Designing a minibinder against limonene-1,2-epoxide hydrolase

The target, limonene-1,2-epoxide hydrolase from Pseudomonadota: MTAPDDITALARRFFDAIEQGDIATVRAIYAPDAVIWHNTDELDSTPAENAEVLQGFIDRIRERRYENRRVDVFPGGFVQQHLLTGLHRNGQRLRLVACIVCRVSNGRITRLDEYFDSAAVAPWRA

The starting binder, 66 residues long: SELARMKAELRENAEYIPDWFQIFMGANGSDADVSEEDMSEEEIESDERFLRAILPLLRKKKKRLQ

This is the structural model for those sequences.
Amino acid sequence: MTAPDDITALARRFFDAIEQGDIATVRAIYAPDAVIWHNTDELDSTPAENAEVLQGFIDRIRERRYENRRVDVFPGGFVQQHLLTGLHRNGQRLRLVACIVCRVSNGRITRLDEYFDSAAVAPWRA
Amino acid sequence: SELARMKAELRENAEYIPDWFQIFMGANGSDADVSEEDMSEEEIESDERFLRAILPLLRKKKKRLQ
Repeated sequence: MTAPDDITALARRFFDAIEQGDIATVRAIYAPDAVIWHNTDELDSTPAENAEVLQGFIDRIRERRYENRRVDVFPGGFVQQHLLTGLHRNGQRLRLVACIVCRVSNGRITRLDEYFDSAAVAPWRA
Repeated sequence: SELARMKAELRENAEYIPDWFQIFMGANGSDADVSEEDMSEEEIESDERFLRAILPLLRKKKKRLQ
């Protein structure tokens, strides 16, 4: 069981890494058998699959920021709520309000569930 | 080309593409008419890498719905 202060630090490190485009740190934080899941597709992904998707995100979205972070620690994990912002290479501004629930064991993320409203991506489809 | 084949697979399976993937691909929000001749090698490589990552996820979703 990871101590609460260590879980808070892990959450900060994980999302800071994505802001910085540091996929190596993201990979190191995932346990080898971690599962990543999004409510919008309900698919299970491996760390390797997720890392490639994140690389695509980082390649296309610059000025990435996790704003208004609210982190609540519970035994075995954390919830982070935030506003993700950035600038797509096509000039559009990303604003994505999300809630992410992570399970943590031995200092690593073993499960990440991300929830957001599909309406937030509707302008991107047009 | 390989990029063209992967884009064709996406178009044939458009109903399975999750909404969040649209942000990453730049589809419709960034002119999808850009030809490969107008893309840098880095852009082509990045798009190919990304499509290789998401096509398996799309295939998983298709299987789940069958």

The site combined a largely hydrophobic patch, including target V53, F57, L94 and F116, with charged residues such as target D41, E52, R60 and R89. Binder helix 2 lay against the patch, while helix 3 reached from target L43 to R60. A structure prediction model produced all structures and binding outcomes here, and none was measured. Each step changed several binder residues in the best design so far.

1. The first changes were Q22Y, S30E, A32L and R64Q. Q22 in helix 2 had rested on target R125, and R64 in helix 3 on target E42. In the loop, S30 had grazed target N90 and A32 had no lasting partner. The changes were predicted to help binding and were carried forward. Y22 added contact with target W124, E30 hydrogen-bonded to target N90, and Q64 kept a bond to the target E42 backbone. The aromatic surface and the new loop bond may both have contributed.

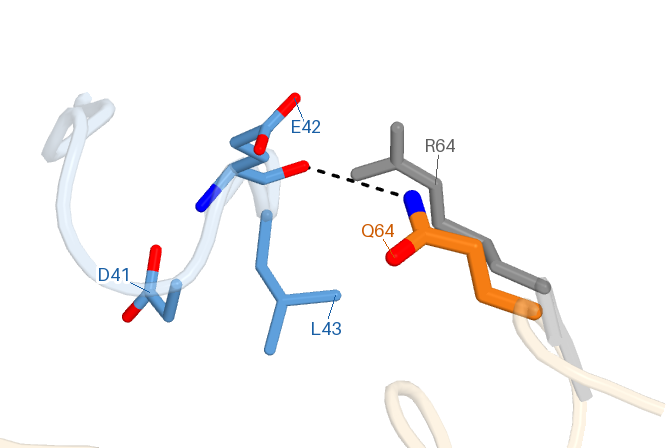
R64Q near target D41, E42 and L43, with the old side chain gray, the new one orange and target residues blue. Here and below, any dashes link polar atoms that lie close in one sampled model; the text counts only contacts that most of the models share.

2. Next came D19Y and F21Y in helix 2, with L32D in the loop. D19 had touched target V121 and paired with R125, while the others had no steady partner. Together, these changes gave a greatly improved predicted affinity, and this became the best design so far. The binder shifted, setting Y19 against target H38, T40, L96 and F116, Y21 against target P123, and Y22 against target L94 and L96. D32 formed salt bridges with target R60 and R89. Aromatic packing and charge pairing probably shared the credit.

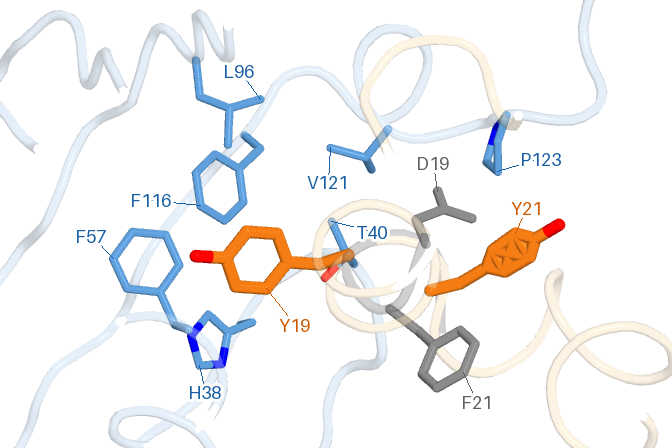
D19Y and F21Y with target H38, T40, L96, F116 and P123.

3. This step tried W20L, Y21F, V34M and S46E. W20 had touched target V53, Y21 target P123, and S46 target D59, while V34 had no stable contact. Against the best design so far, predicted binding was about the same, and the changes were not kept. L20 still reached target V53, but F21 lost its contact. E46 sat near the like charge of target D59 while pairing with R89, effects that may have cancelled. Position 20 apparently did not need a large ring.

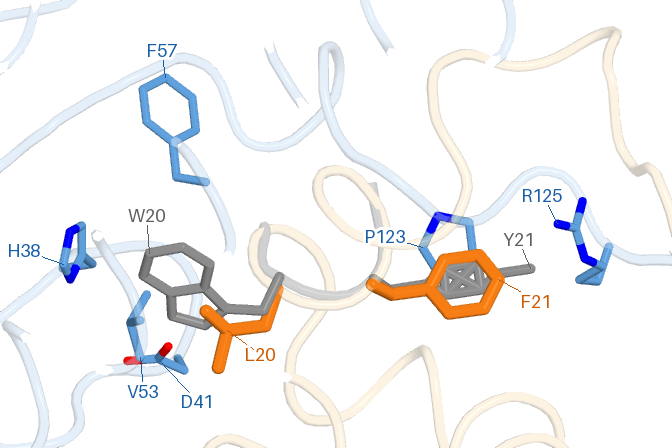
W20L and Y21F with target V53, F57 and P123.

4. Y21S, Y22R and F24H all lay in helix 2. The tyrosines had covered target P123, L94, L96 and V121, and F24 had leaned on target R60. The changes hurt predicted binding badly. In a shifted pose, S21 lost contact and R22 lay near target R125, although H24 made new hydrogen bonds. Trading hydrophobic packing for like-charge repulsion was a likely cost.

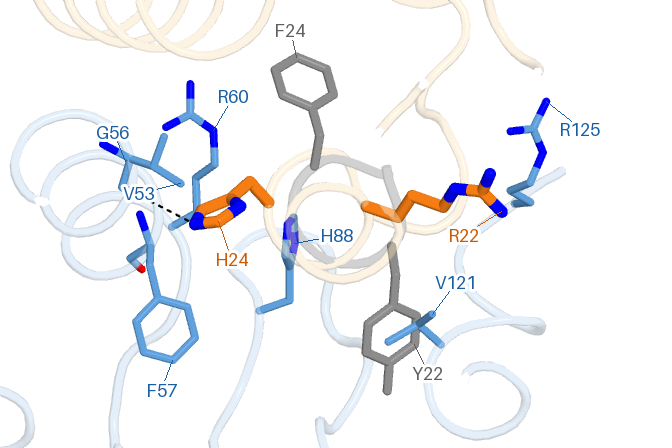
F24H and Y22R with target F57, R60, V121 and R125.

5. The loop change N28Y accompanied F50D, A53H and L57Y in helix 3. N28 had hydrogen-bonded to target Q92, and the helix residues had packed along target L43, E52, V53, G56 and R60. With these introduced, predicted affinity was severely compromised. The model could not place the binder reliably, so new contacts were unknown. Putting charge and bulk into a close-fitting nonpolar face may have been responsible.

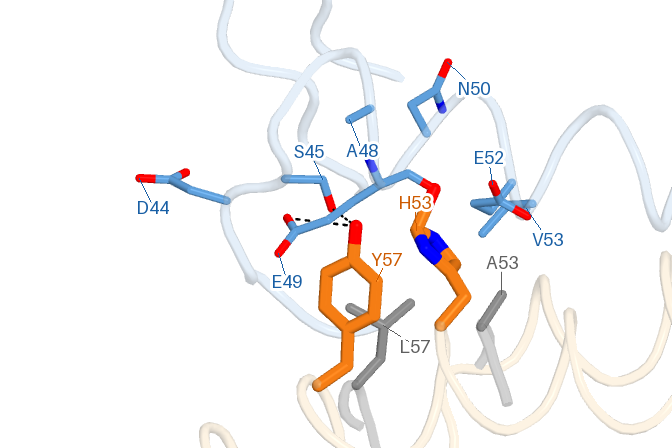
L57Y and A53H with target D44, E49, E52 and V53.

6. The next set was Y19L, F24Y and K61R. Y19 had contacted target H38, T40, L96 and F116, F24 target R60, and K61 target D41 and L43. Compared with the best design so far, the variant showed diminished binding in the model. The pose moved, and L19 touched target T40, S118 and V121. Y24 lost target R60, and R61 lost the hydrogen bond to the target D41 backbone. Leucine perhaps could not fill the space that suited tyrosine.

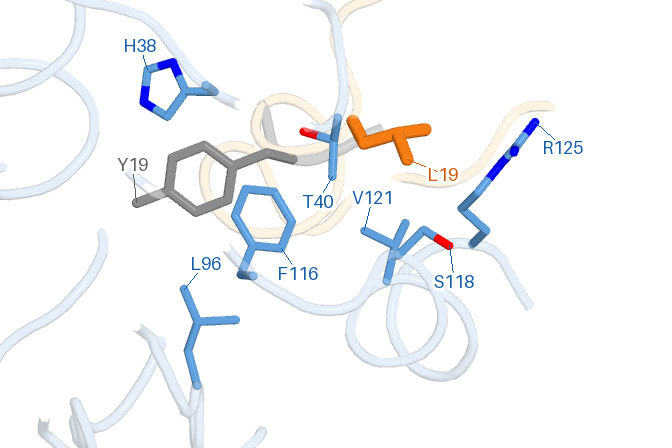
Y19L with target H38, T40, L96, F116 and V121.

7. A14G, M25Q and R49A altered each helix in turn. A14 had touched target W124, the M25 backbone had bonded to target N90, and R49 had paired with target E52. These changes were predicted to hurt binding greatly. G14 and A49 held no steady contacts, and Q25 only brushed the target. The lost interactions probably added up, and glycine may also have loosened helix 1.

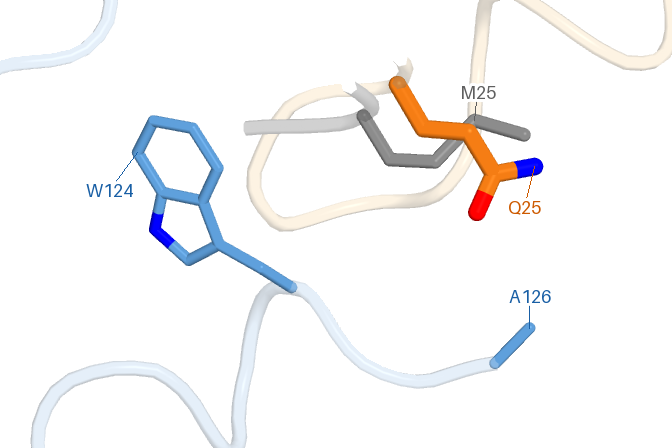
M25Q with target W124 and A126.

8. This step combined Y22V, N28H and D47E. Y22 had lain on target L94, L96 and V121, N28 had bonded to target Q92, and D47 in helix 3 had paired with target R60 and R89. The resulting affinity was computed to be much weaker. E47 kept the salt bridges, but the binder shifted, V22 missed the target leucines, and H28 lost the loop bond. Positions 22 and 28 therefore seemed the likelier causes.

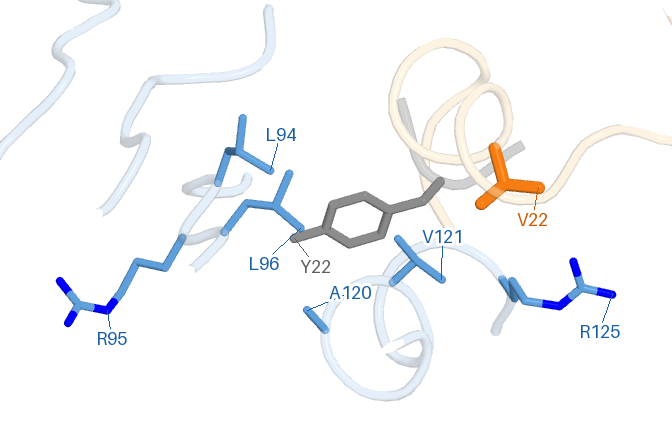
Y22V with target L94, L96, V121 and R125.

9. I17T, Y19D, W20P and S46E followed. I17, just before helix 2, had grazed target D41. Y19 had sat against target H38, T40, L96 and F116, W20 against target V53, and S46 against target D59. Relative to the best design so far, predicted binding fell sharply. In the altered pose, D19 retained only target F116 and P20 hardly reached the target. E46 behaved as in step 3, so the lost ring at 19 and a helix-distorting proline were more plausible explanations.

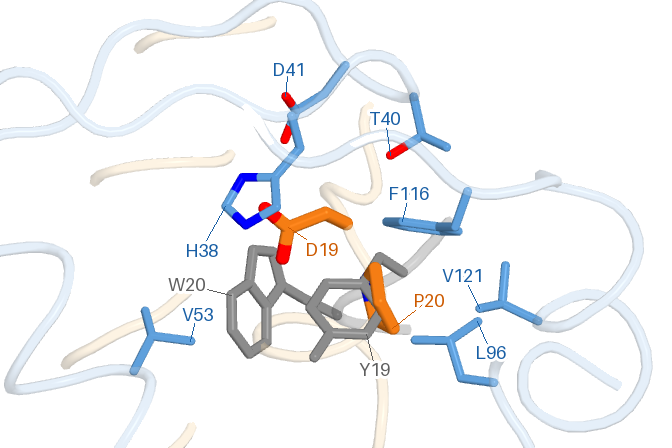
Y19D and W20P with target H38, T40, V53, L96 and F116.

10. The changes here were P18L, Y21F, A27N and D47W. P18 had rested on target T40 and W124, and Y21 on target P123. The A27 backbone had bonded to target Q92, and D47 had paired with target R60 and R89. The combination was predicted to hurt binding severely, and no dependable pose emerged. Tryptophan could not supply the negative charge, and losing proline may have disturbed the start of helix 2.

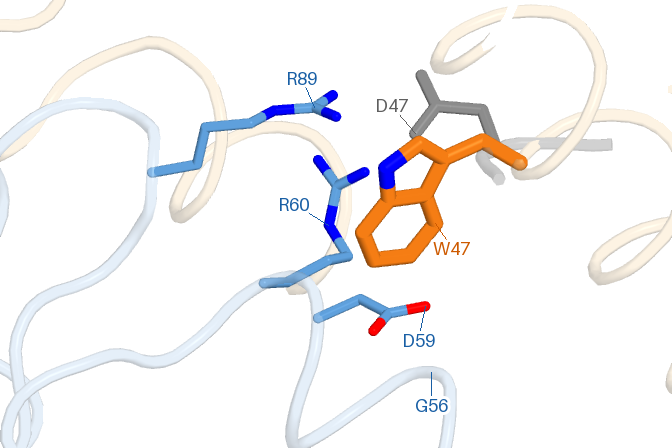
D47W, laid onto the earlier design's pose, with target D59, R60 and R89.

11. This step introduced E30M, F50Y and Q64M. E30 had hydrogen-bonded to target Q92, F50 had covered target V53, G56 and R60, and Q64 had skimmed target L43. These gave a far lower predicted affinity. M30 lost its contact, Y50 kept the same partners, and M64 settled on target L43. The pose shifted, drawing Y19 off target H38 and L96. The missing loop bond or the added hydroxyl might have caused that movement.

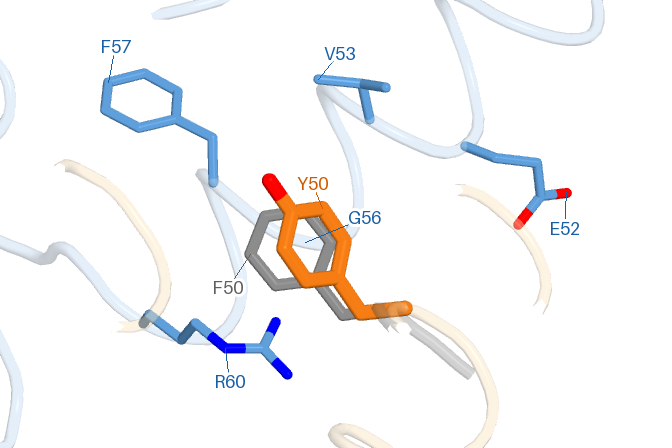
F50Y with target V53, G56 and R60.

12. A14I, D47N and R49L were tested together. A14 had touched target W124, while D47 had formed salt bridges with target R60 and R89, and R49 with target E52. Judged against the best design so far, modelled binding was greatly diminished. N47 kept only a hydrogen bond to target R60, I14 and L49 had no lasting partners, and the binder moved. The charge pairs had probably helped hold helix 3 in position.

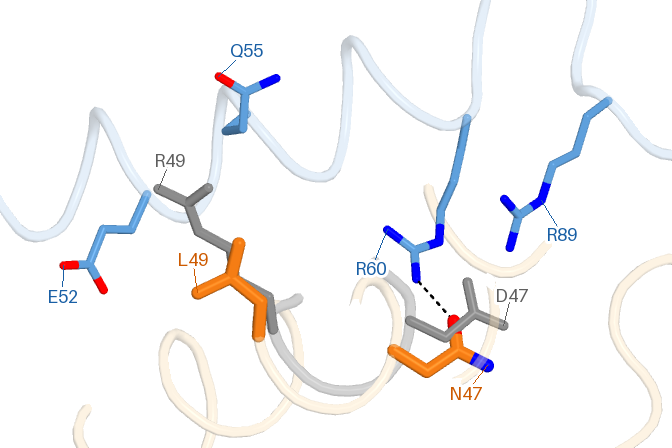
D47N and R49L with target E52, R60 and R89.

13. Next were I17T, A27K, E30Q and K61Y. I17 had lightly touched target D41, A27 and E30 had bonded to target Q92, and K61 had contacted target L43 and bonded to the D41 backbone. The changes hurt computed binding considerably. K27 preserved its backbone bond, but T17 had no steady contact, Q30 only grazed target Q92, and Y61 merely rested on target D41. Weaker polar anchoring in both the loop and helix 3 was a plausible reason.

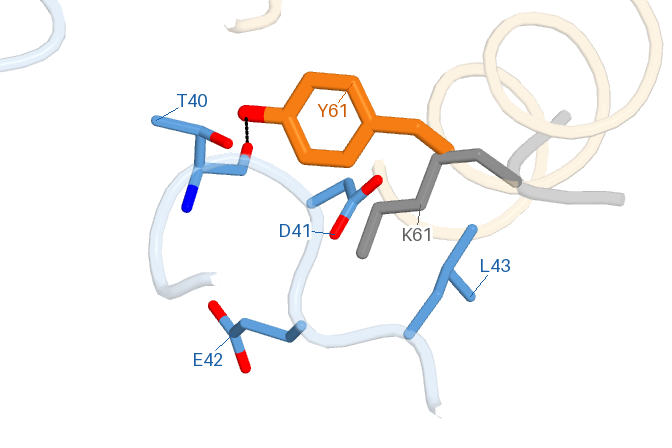
K61Y with target D41, E42 and L43.

14. This step made P18W, Y21L and G29K. P18 had contacted target T40 and W124, Y21 had lain on target P123, and loop residue G29 had just reached that same proline. Once introduced, they lowered the predicted affinity. The binder repositioned, with W18 on target D41 and L43, L21 on target V121, and K29 brushing target Q92. Y19 left target H38, T40 and L96, suggesting that a bulky neighbour did not fit the earlier arrangement.

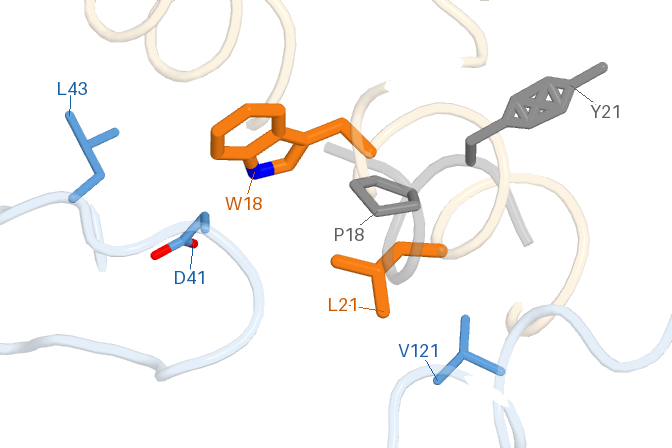
P18W and Y21L with target D41, L43 and V121, the old binder laid onto the new pose.

15. E15Y in helix 1 joined S46K, F50I and K61H in helix 3. E15 had grazed target W124, S46 and K61 had hydrogen-bonded to target D59 and D41 respectively, and F50 had spanned target V53, G56 and R60. Beside the best design so far, this variant was expected to bind far less well. Y15 found target R125, but I50 touched only target G56, and K46 and H61 lost the hydrogen bonds. Reduced coverage and bonding along helix 3 probably outweighed the gain.

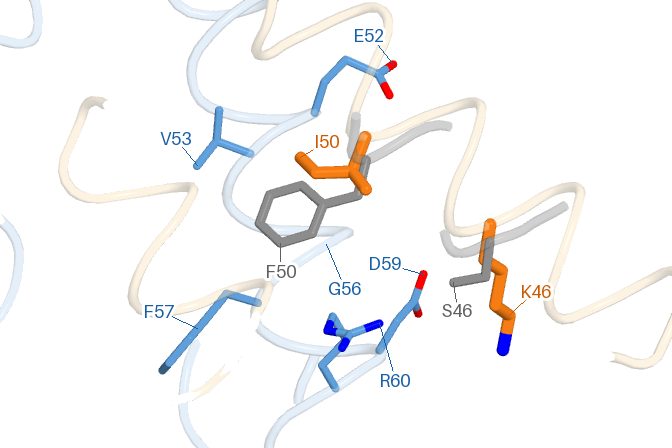
F50I and S46K with target V53, G56, D59 and R60.

16. Y19D and D32L were combined with E48K and P56K in helix 3. Y19 had packed against target H38, T40, L96 and F116, and D32 had paired with target R60 and R89. The others had no regular partners. The changes were predicted to hurt binding. In a shifted pose, D19 touched only target V121 and L32 lost the salt bridges, although K56 gained one with target E49. This partial reversal of step 2 supported the value of Y19 and D32 without separating them.

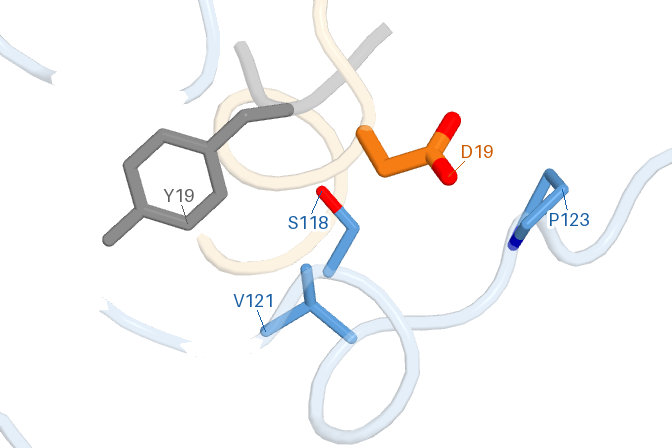
Y19D with target S118, V121 and P123, the old binder laid onto the new pose.

17. This step tried P18N, N28T, E43Y and K60M. P18 had touched target T40 and W124, and N28 target Q92. In helix 3, E43 had skimmed target R89, while K60 had lain on target L43 and bonded to the D44 backbone. The set gave a greatly compromised predicted affinity. Its pose was too uncertain for contacts to explain the result, although methionine lacked the amino group that had made lysine's hydrogen bond.

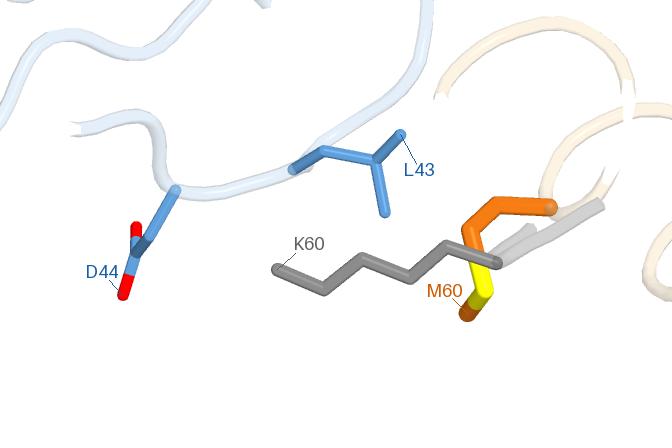
K60M, laid onto the earlier design's pose, with target L43 and D44.

18. Y22F and I23Q in helix 2 came with S46A and I54E in helix 3. Y22 had contacted target L94, L96 and V121, I23 target F57, S46 target D59, and I54 target V53. Against the best design so far, they conferred much poorer predicted binding. The pose shifted, although F22 kept the target leucines and Q23 added hydrogen bonds to target V53 and R60. A46 lost its bond, and E54 approached target E52. Like-charge repulsion and polar groups on a hydrophobic face probably cost more than the new bonds returned.

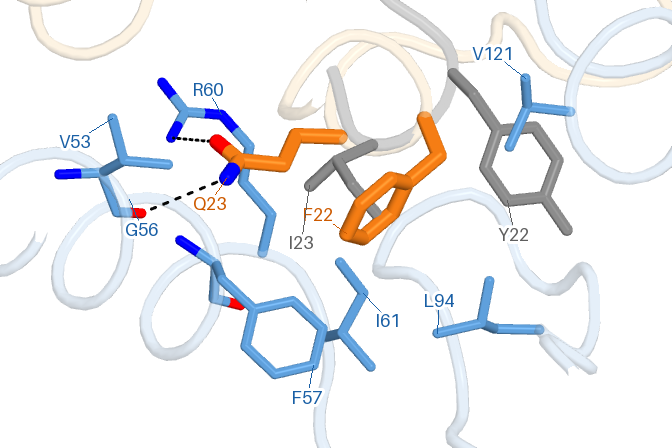
Y22F and I23Q with target V53, F57, R60 and L94.

19. The changes were E15R, P18D, Y19F and I23K. E15 had brushed target W124, P18 had rested on target T40 and W124, Y19 on target H38, T40, L96 and F116, and I23 on target F57. They were predicted to hurt binding greatly. R15 had no steady partner, D18 paired with target R125 instead, F19 lost target H38, and K23 stayed on target F57. Charges at the formerly nonpolar positions 18 and 23 may have been costly, so the role of the tyrosine hydroxyl remained unresolved.

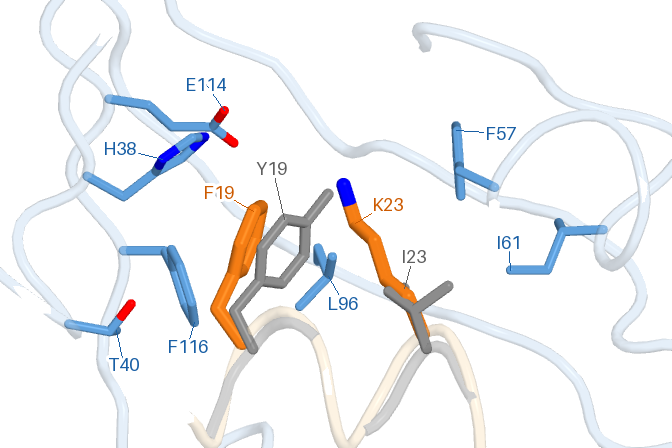
Y19F and I23K with target H38, T40, F57, L96 and F116.

The best design overall came from step 2 and differed from the start by D19Y, F21Y, Q22Y, S30E, A32D and R64Q. It was predicted to bind far better than the starting binder, with a confidently modelled interface.

Its sequence: SELARMKAELRENAEYIPYWYYIFMGANGEDDDVSEEDMSEEEIESDERFLRAILPLLRKKKKQLQ

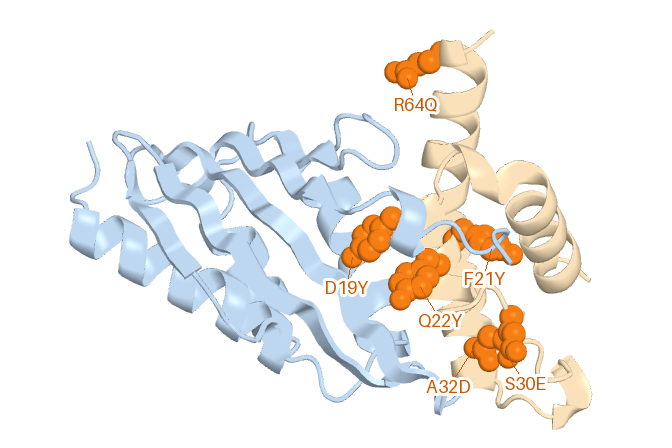
The whole final complex, with the target pale blue, the binder pale orange and side chains that differ from the start as orange spheres.

Because changes always came in groups, preferences at single positions remained inferences. On binder helix 2, the predictions favored tyrosine at 19 against target H38, T40, L96 and F116, and an aromatic ring at 22 against target L94 and L96. They also favored proline at 18 and nonpolar side chains at 23 and 24. In the loop, they favored N28 and E30 for hydrogen bonds to target Q92, and an acid at 32 facing target R60 and R89.

On binder helix 3, the predictions favored another acid at 47 for those same arginines, arginine at 49 for target E52, and lysines at 60 and 61 for the target D44 and D41 backbone. Between them, binder F50, A53, I54 and L57 formed a nonpolar face over target V53 and L43. Binder positions 20, 21, 34 and 46 tolerated some substitution. The predictions disfavored sets that put charge on the nonpolar faces, replaced P18, or removed the salt bridges and loop bonds, even when new contacts appeared elsewhere.